# Side chains at the interface of a minibinder and a Rhodothermaceae protein

The starting design is a 68-residue helical minibinder that rests its first and third helices against the target, a polysaccharide biosynthesis domain-containing protein from a Rhodothermaceae bacterium. All structures and binding effects described here are predicted by computation rather than measured.

Target sequence: MSRGIDVDFRKLVNSNPGNCSLREYQYIGELIDSLSPGNVLVFGLGNDSPYWMDINSGGRTLFLEDNAYWVQKVKSKNPGITVKEIEYTTKRRQWRRIIDRPDKLQLVLPKTVLDTFWDVIFIDAPRGNKGRFPGRMQSIFSASNLDCKHIIAHDCNRKVERVYFQKFIGQPTHVIDKLFHKVV

Starting design: MSKRRKRKKYRELFHDILLALRKKEFTEETKEKFKALKELADSFKNPKKRKYLYEQYEFVKKELEKNK

Predicted complex (target, then binder):
């Protein structure tokens, strides 16, 4: 068993209220570390992104982000970061109407994403706390059809995220606060 | 073909077919991918996996039939 990572997430937690808890960040970091160097796919780009890159040093860490301004801002601070832009086309309020519409749920994904076996997929995007935001229906559905070993998704305390995770990914193997983890 | 390569090919076909359906692109290429999707789904031996793949296939089939 790994001794756990020597990474201090307290600054990240304190600077980003409302995001992952300390316990959640530590869990994600330990999971990635246990599989490093590996293939890590992250839906979302944020202040946590350098942490995942560093923990997976020597591996492949790819971020999928829809906010072009944020992509440029994070890339300028982290020149080695690998980011692909994607587009979300839903609104969270549609979630009941589209749950049986794979044609509306499928993201346009780069071929390299489709062709890679992902040791870990981390779903932390897009925003879904209001009906006008895209919601995580598309990221959860699309991740469920990728070749992977571990899927983790944040904000699964929310009904839409929980229902979509359970339907498309399955019963979580572990639950850590708001984080669902499925071993595939 | 290996199980991993069959899953990869199925995933690529399903992705492309779903995007074509969204764009209402009911071409001969889409029909060819649809046929290949069925053949690949049939080739998986695990019953739970086959059932899931057939559900996806049946969705595509119904959408194509609506647009004949």
């Amino acid at each position: 068993m790994s001794r756990g990572i020597d990474v201090d997430f307290r600054k990240l937690v304190n600077s980003n209220p409302g995001n992952c808890s300390l316990r959640e960040y530590q869990y994600i970091g330990e999971l990635i570390d246990s599989l490093s160097p590996g293939n890590v796919l992250v839906f979302g780009l944020g202040n946590d992104s350098p942490y995942w890159m560093d923990i997976n040093s020597g591996g492949r860490t790819l971020f999928l982000e829809d906010n072009a301004y944020w992509v440029q801002k994070v890339k300028s601070k982290n020149p080695g970061i690998t980011v692909k832009e994607i587009e979300y086309t839903t609104k969270r309020r549609q979630w009941r109407r589209i749950i049986d519409r794979p044609d509306k749920l499928q993201l346009v994904l780069p071929k390299t994403v489709l062709d890679t076996f992902w040791d870990v997929i981390f779903i932390d995007a897009p925003r879904g706390n209001k009906g006008r935001f895209p919601g995580r229906m598309q990221s959860i559905f699309s991740a469920s059809n990728l070749d992977c070993k571990h899927i983790i998704a944040h904000d699964c305390n929310r009904k839409v995220e929980r229902v979509y995770f359970q339907k498309f990914i399955g019963q979580p193997t572990h639950v850590i606060d708001k984080l669902f983890h499925k071993v595939v | 073909m290996s199980k991993r390569r069959k899953r990869k090919k199925y995933r690529e076909l399903f992705h492309d077919i779903l995007l074509a359906l969204r764009k209402k692109e009911f071409t001969e290429e889409t029909k060819e991918k649809f046929k290949a999707l069925k053949e690949l789904a049939d080739s998986f031996k695990n019953p739970k996996k086959r059932k899931y793949l057939y559900e996806q296939y049946e969705f595509v089939k119904k959408e194509l039939e609506k647009n004949k």

Binder helix 1 runs along the target from D115 to P102. At one end, its K8, R11 and E12 meet the region around target K111, L114 and D115. Midway, binder H15 hydrogen-bonds to the backbone of target L107 and L109, and binder L18, L19 and R22 follow. From helix 3, Y52 and Q56 hydrogen-bond to target N145, while F59 lies against target R101, P102 and D103. Each trial applies one or more swaps to the running best, initially this design.

## Helix 1 and the target's 102–108 stretch

The first trial combines R11V/L18Y, and the modelled interface deteriorates sharply. Binder R11 had hydrogen-bonded to the backbone of target L114, while L18 nestled against target P102, D103, Q106 and F141. The variant has no dependable placement. Valine cannot supply arginine's bond and tyrosine may crowd the leucine site, but their effects cannot be separated.

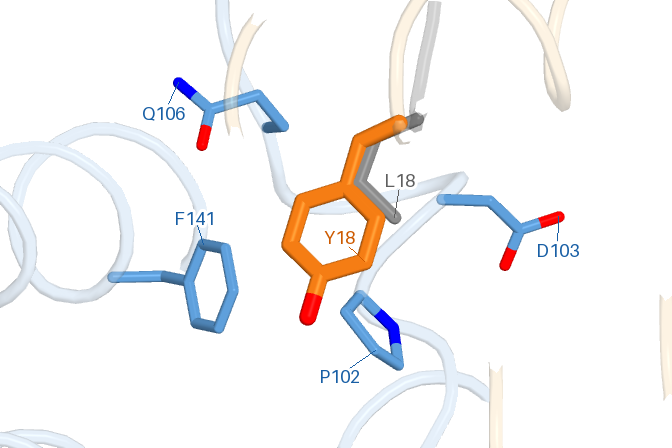
L18Y beside target P102, D103, Q106 and F141, with the old side chain gray, the new one orange and target residues blue. Each close-up shows one of several predicted models, with close polar atoms joined by dashes; the text follows the consensus of the predictions, so the two can differ.

With L18V alone, the modelled interface deteriorates, and the binding pose is again uncertain. Valine is nonpolar like leucine but shorter, so it probably falls short of the surface around target P102 and F141.

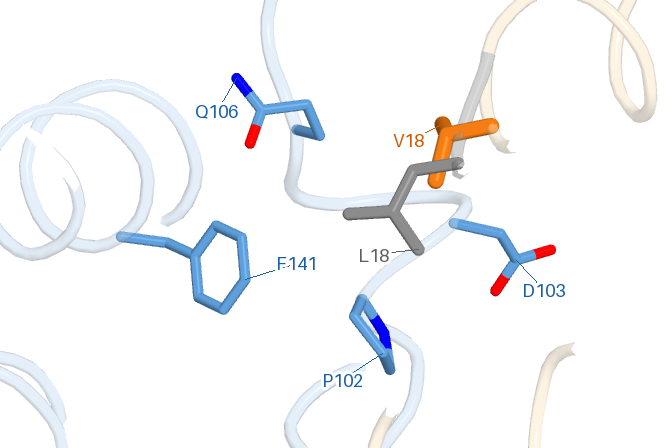
L18V with target P102, D103, Q106 and F141.

L19W brings a large deterioration. Binder L19 had rested against target V108, a simple pairing of aliphatic side chains. No reliable complex emerges with tryptophan, whose broad ring may not fit there.

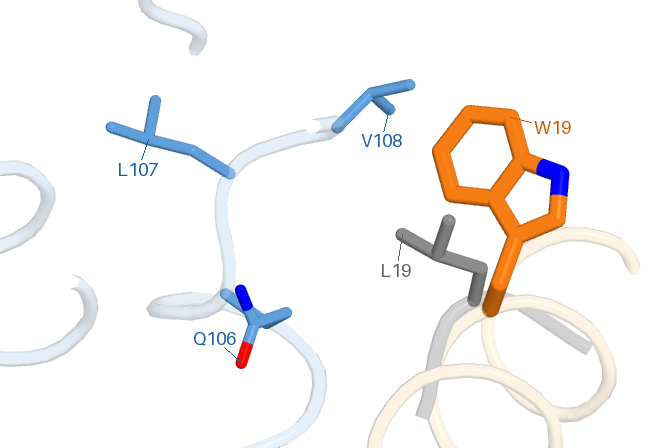
L19W, laid onto the earlier design's pose, near target Q106, L107 and V108.

Under R22M, the modelled interface deteriorates greatly. Binder R22 had donated hydrogen bonds to the backbone of target D103 and Q106. Methionine is long and flexible but has no equivalent donor, which may explain why the pose becomes doubtful.

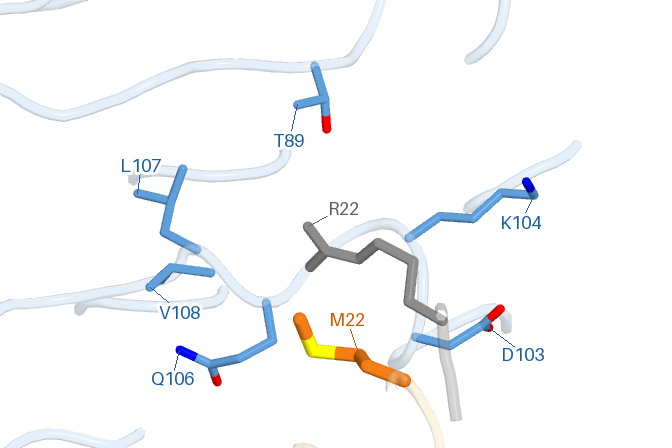
R22M amid target T89, D103, K104, Q106, L107 and V108.

Next comes L19Y, with a steep deterioration. Leucine's contact with target V108 gives way to an unresolved pose. Tyrosine is smaller than tryptophan, but its rigid ring may be similarly awkward here.

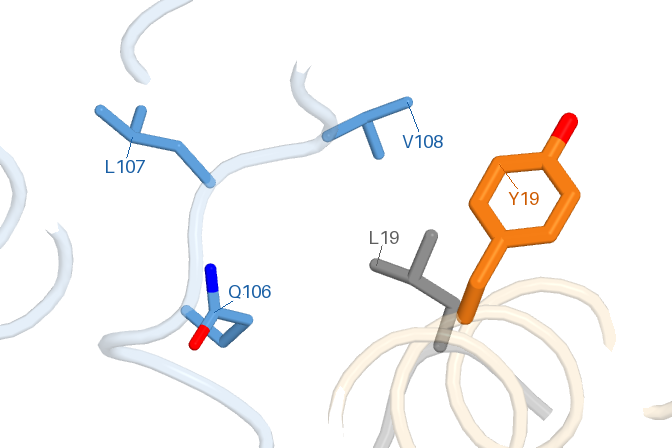
L19Y near target Q106, L107 and V108.

When the swap is L19E, the modelled interface also deteriorates severely, leaving no trustworthy pose. Glutamate would put a charge beside nonpolar target V108, suggesting that polarity matters here as well as shape.

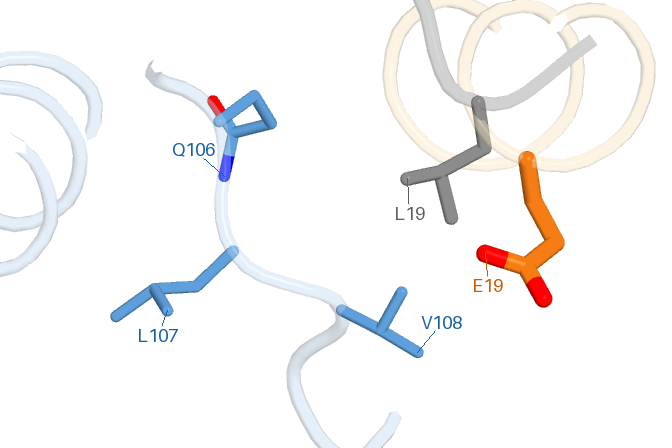
L19E near target Q106, L107 and V108.

## Both helices around target D103

With F59W, the modelled interface improves. Binder F59 had lain against target R101, P102 and D103. Tryptophan keeps the P102 and D103 contacts, gives up R101 and hydrogen-bonds to the backbone of target D100, while binder R22 settles against D103. The likely advantage is that tryptophan offers both an aromatic face and an NH donor. This variant becomes the running best.

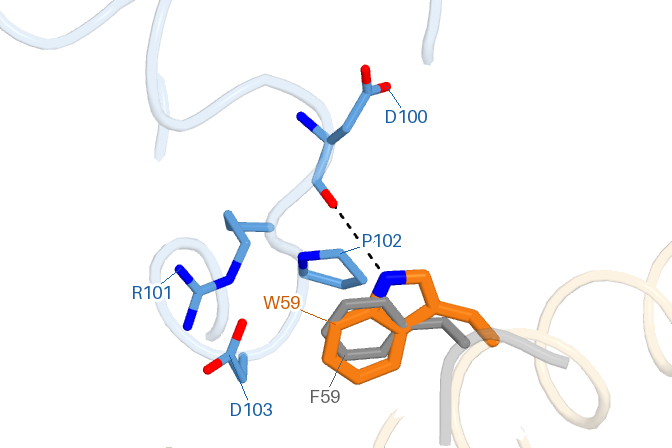
F59W with target D100, R101, P102 and D103.

The pair R4M/L18F makes the modelled interface deteriorate sharply. Binder R4 had only grazed target F117, whereas L18 was closely engaged around target P102 and F141. The ring at 18 is therefore the likelier reason that no clear pose remains, although neither swap is tested alone.

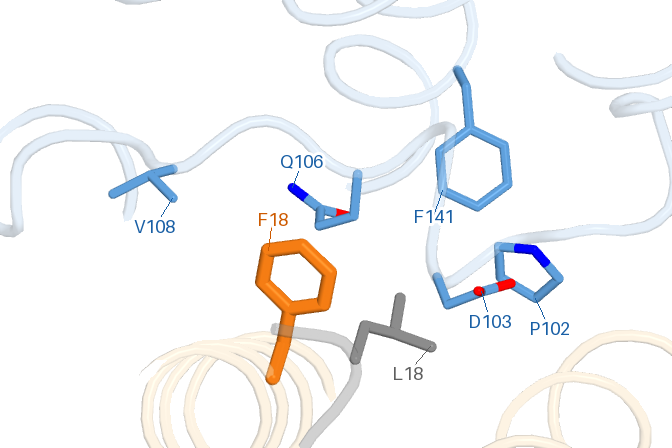
L18F among target P102, D103, Q106, V108 and F141.

Deterioration follows L21A. Both leucine and alanine merely brush target D103, but other contacts shift. Binder F14 now meets target F141 and N145, and binder W59 moves against F141, losing its D100 bond and its D103 contact. Binder L21 may thus help position its neighbours.

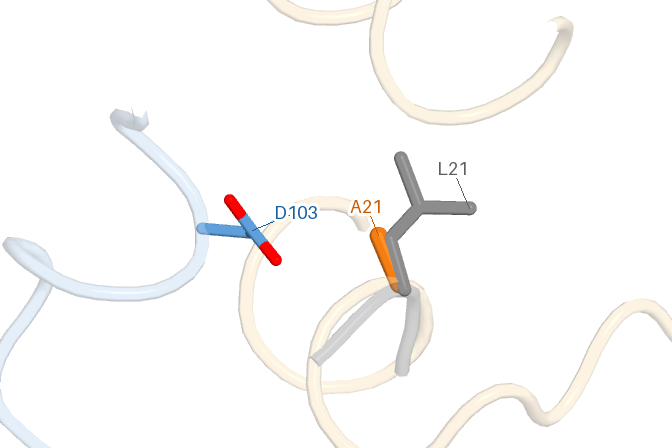
L21A beside target D103.

For L19F, the deterioration is large. In the running best, binder L19 contacts target Q106 as well as V108, and phenylalanine yields no credible pose. Since this ring is entirely nonpolar, shape seems the likelier obstacle.

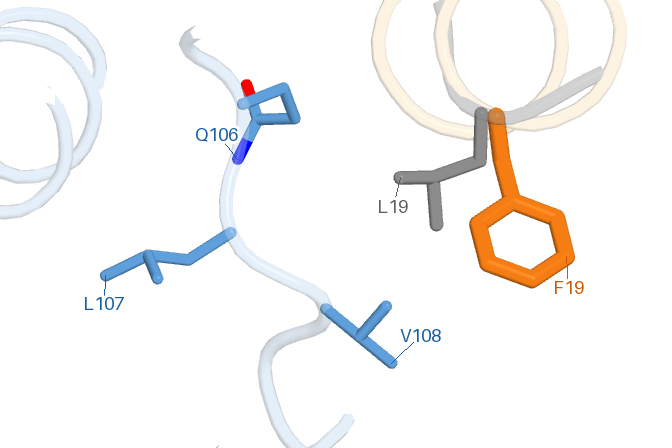
L19F, laid onto the earlier design's pose, near target Q106, L107 and V108.

## The target's S144–N145 patch and the middle of helix 1

Y52K improves the modelled interface greatly. Binder Y52 had hydrogen-bonded to target N145. Lysine preserves that link and adds a bond to the backbone of target S144. These residues lie at the end of a target helix, where exposed carbonyl oxygens plausibly suit a flexible, positively charged donor. K52 joins W59 in the running best.

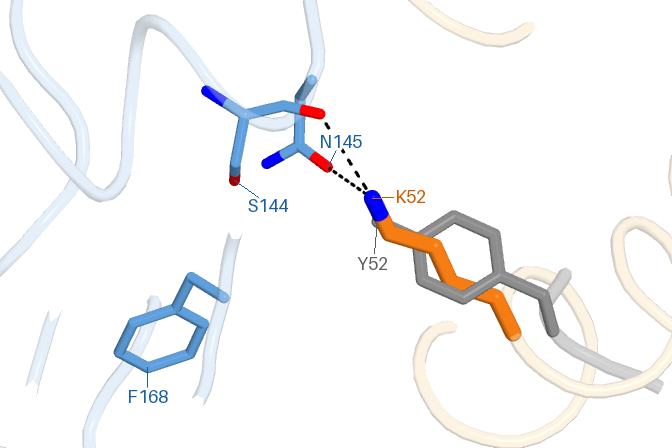
Y52K with target S144, N145 and F168.

In the trial of L18M/R22Y, the modelled interface deteriorates drastically and the binder's position is uncertain. The pair replaces both the branched leucine against target P102 and F141 and the arginine bonded to the backbone of target D103 and Q106. Either change could be responsible.

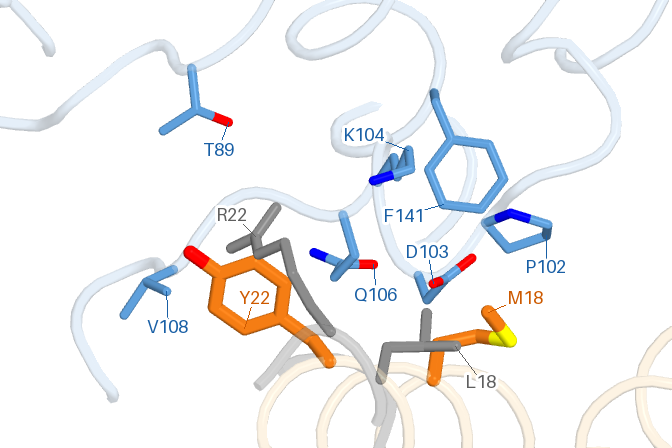
L18M/R22Y among target T89, P102, D103, K104, Q106, V108 and F141.

A severe deterioration accompanies L19N. Where leucine fitted against target Q106 and V108, asparagine only skims them and L107. Binder F14 gains contact with target N145, but binder K52 loses its bond to that residue. Asparagine is near leucine in size, so its polarity, and perhaps its lower helix preference, may be the trouble.

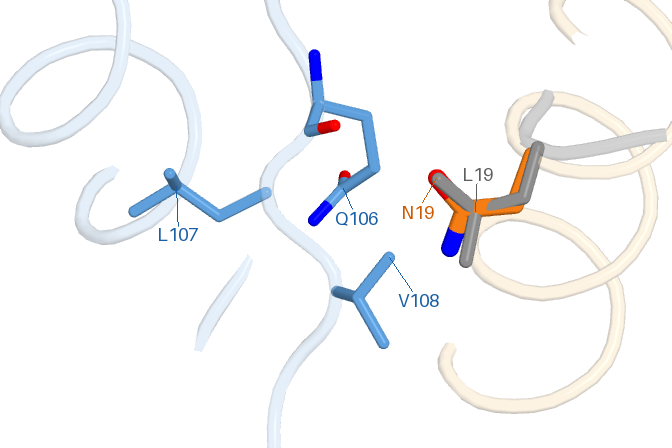
L19N near target Q106, L107 and V108.

## The target's K111–D115 helix

E12Q leaves the modelled interface essentially unchanged. Binder E12 had formed a salt bridge with target K111 and leaned on L114, but also sat near the like charge of target D115. Glutamine touches these residues only lightly, and binder K8 loses a salt bridge with D115. Relief from repulsion may offset the lost attractions. The running best keeps E12.

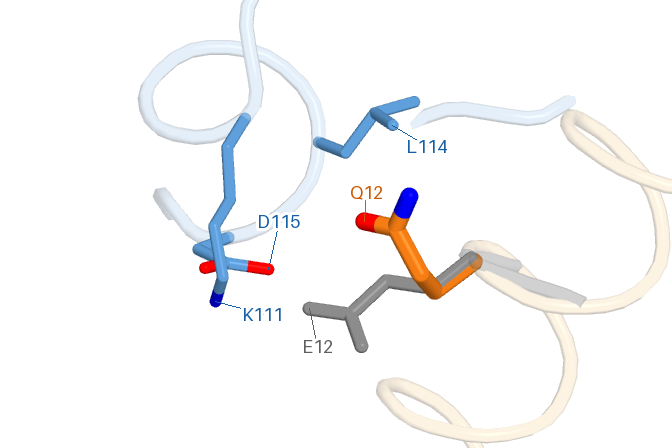
E12Q with target K111, L114 and D115.

With E12F/S43A, the modelled interface improves. Phenylalanine forgoes the salt bridge but lies against target K111, L114 and D115, covering nonpolar atoms without bringing a negative charge near D115. Binder position 43, in helix 2, has no lasting target contact before or after. The ring is a plausible explanation, but alanine could also stabilize its helix, and neither swap is isolated. Both enter the running best.

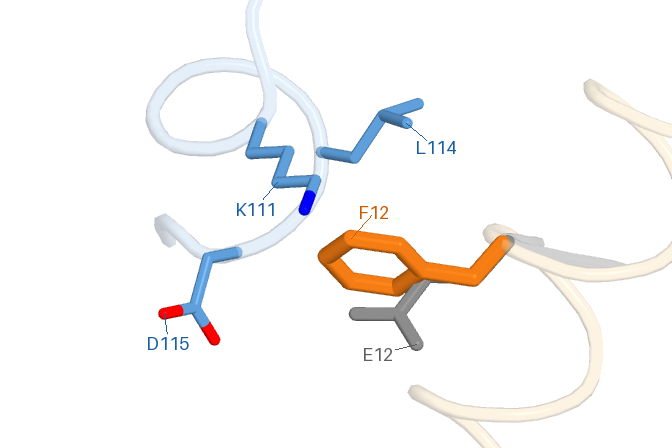
E12F with target K111, L114 and D115.

## The target's Q106–V108 loop

The modelled interface deteriorates with L19V. Valine retains leucine's contact with target V108 but no longer reaches Q106, and binder E63 comes near the like-charged target D103. Nonpolar character apparently preserves part of the fit, while leucine's extra length completes it.

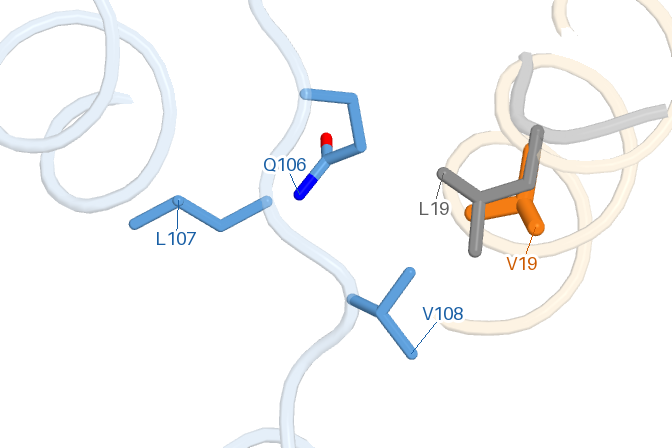
L19V near target Q106, L107 and V108.

R22Q/F26Y causes the modelled interface to deteriorate. Glutamine maintains arginine's bonds to the backbone of target D103 and Q106, and binder loop position 26 stays without a persistent target contact. However, binder L18 loses contact with D103, binder L19 loses Q106, and binder E63 approaches D103. Removing a positive charge beside that aspartate may matter, but an indirect effect of F26Y cannot be excluded.

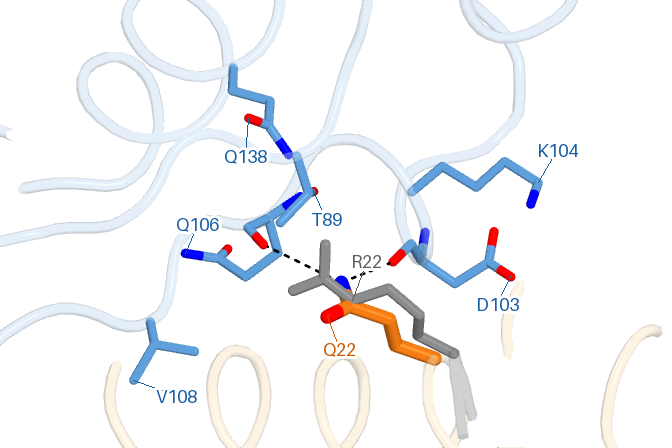
R22Q amid target T89, D103, K104, Q106, V108 and Q138.

## What the target asks of a binder

The best design overall carries E12F/S43A/Y52K/F59W. Its modelled interface is greatly improved over the start and is predicted with confidence.

Final design: MSKRRKRKKYRFLFHDILLALRKKEFTEETKEKFKALKELADAFKNPKKRKKLYEQYEWVKKELEKNK

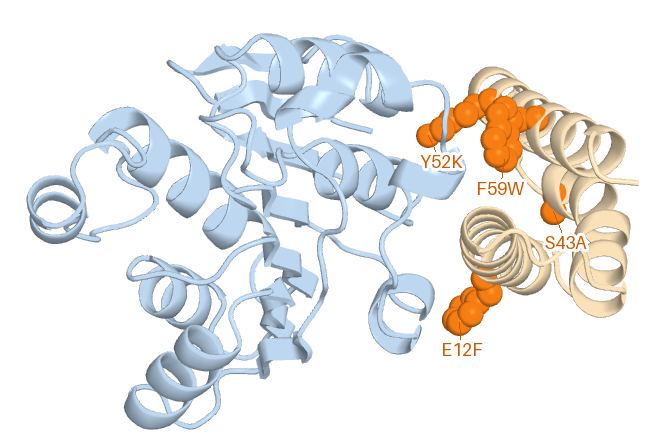
The final complex, with the target pale blue, the binder pale orange and side chains that differ from the start as orange spheres.

The predictions favor a closely fitted aliphatic centre, with binder L18 against target P102 and F141 and binder L19 against target Q106 and V108. They disfavor shortening either leucine, or placing an aromatic, polar or acidic side chain at 19. Larger residues at 18 also fare poorly, though only in paired swaps. Binder L21 appears worth keeping as support.

Around this centre, the predictions favor donors that reach the target's backbone: arginine at binder position 22 for D103 and Q106, tryptophan at 59 for D100, and lysine at 52 for S144. A side chain without a donor at 22 is best avoided. Binder R11, H15 and Q56 contribute further hydrogen bonds, and K8 and R11 pair with target D115 and D147, though none of these positions is tested alone. At binder position 12, the modelled complex does not depend on the salt bridge to target K111, and the favored design, which also carries A43, lays a phenylalanine across target K111, L114 and D115.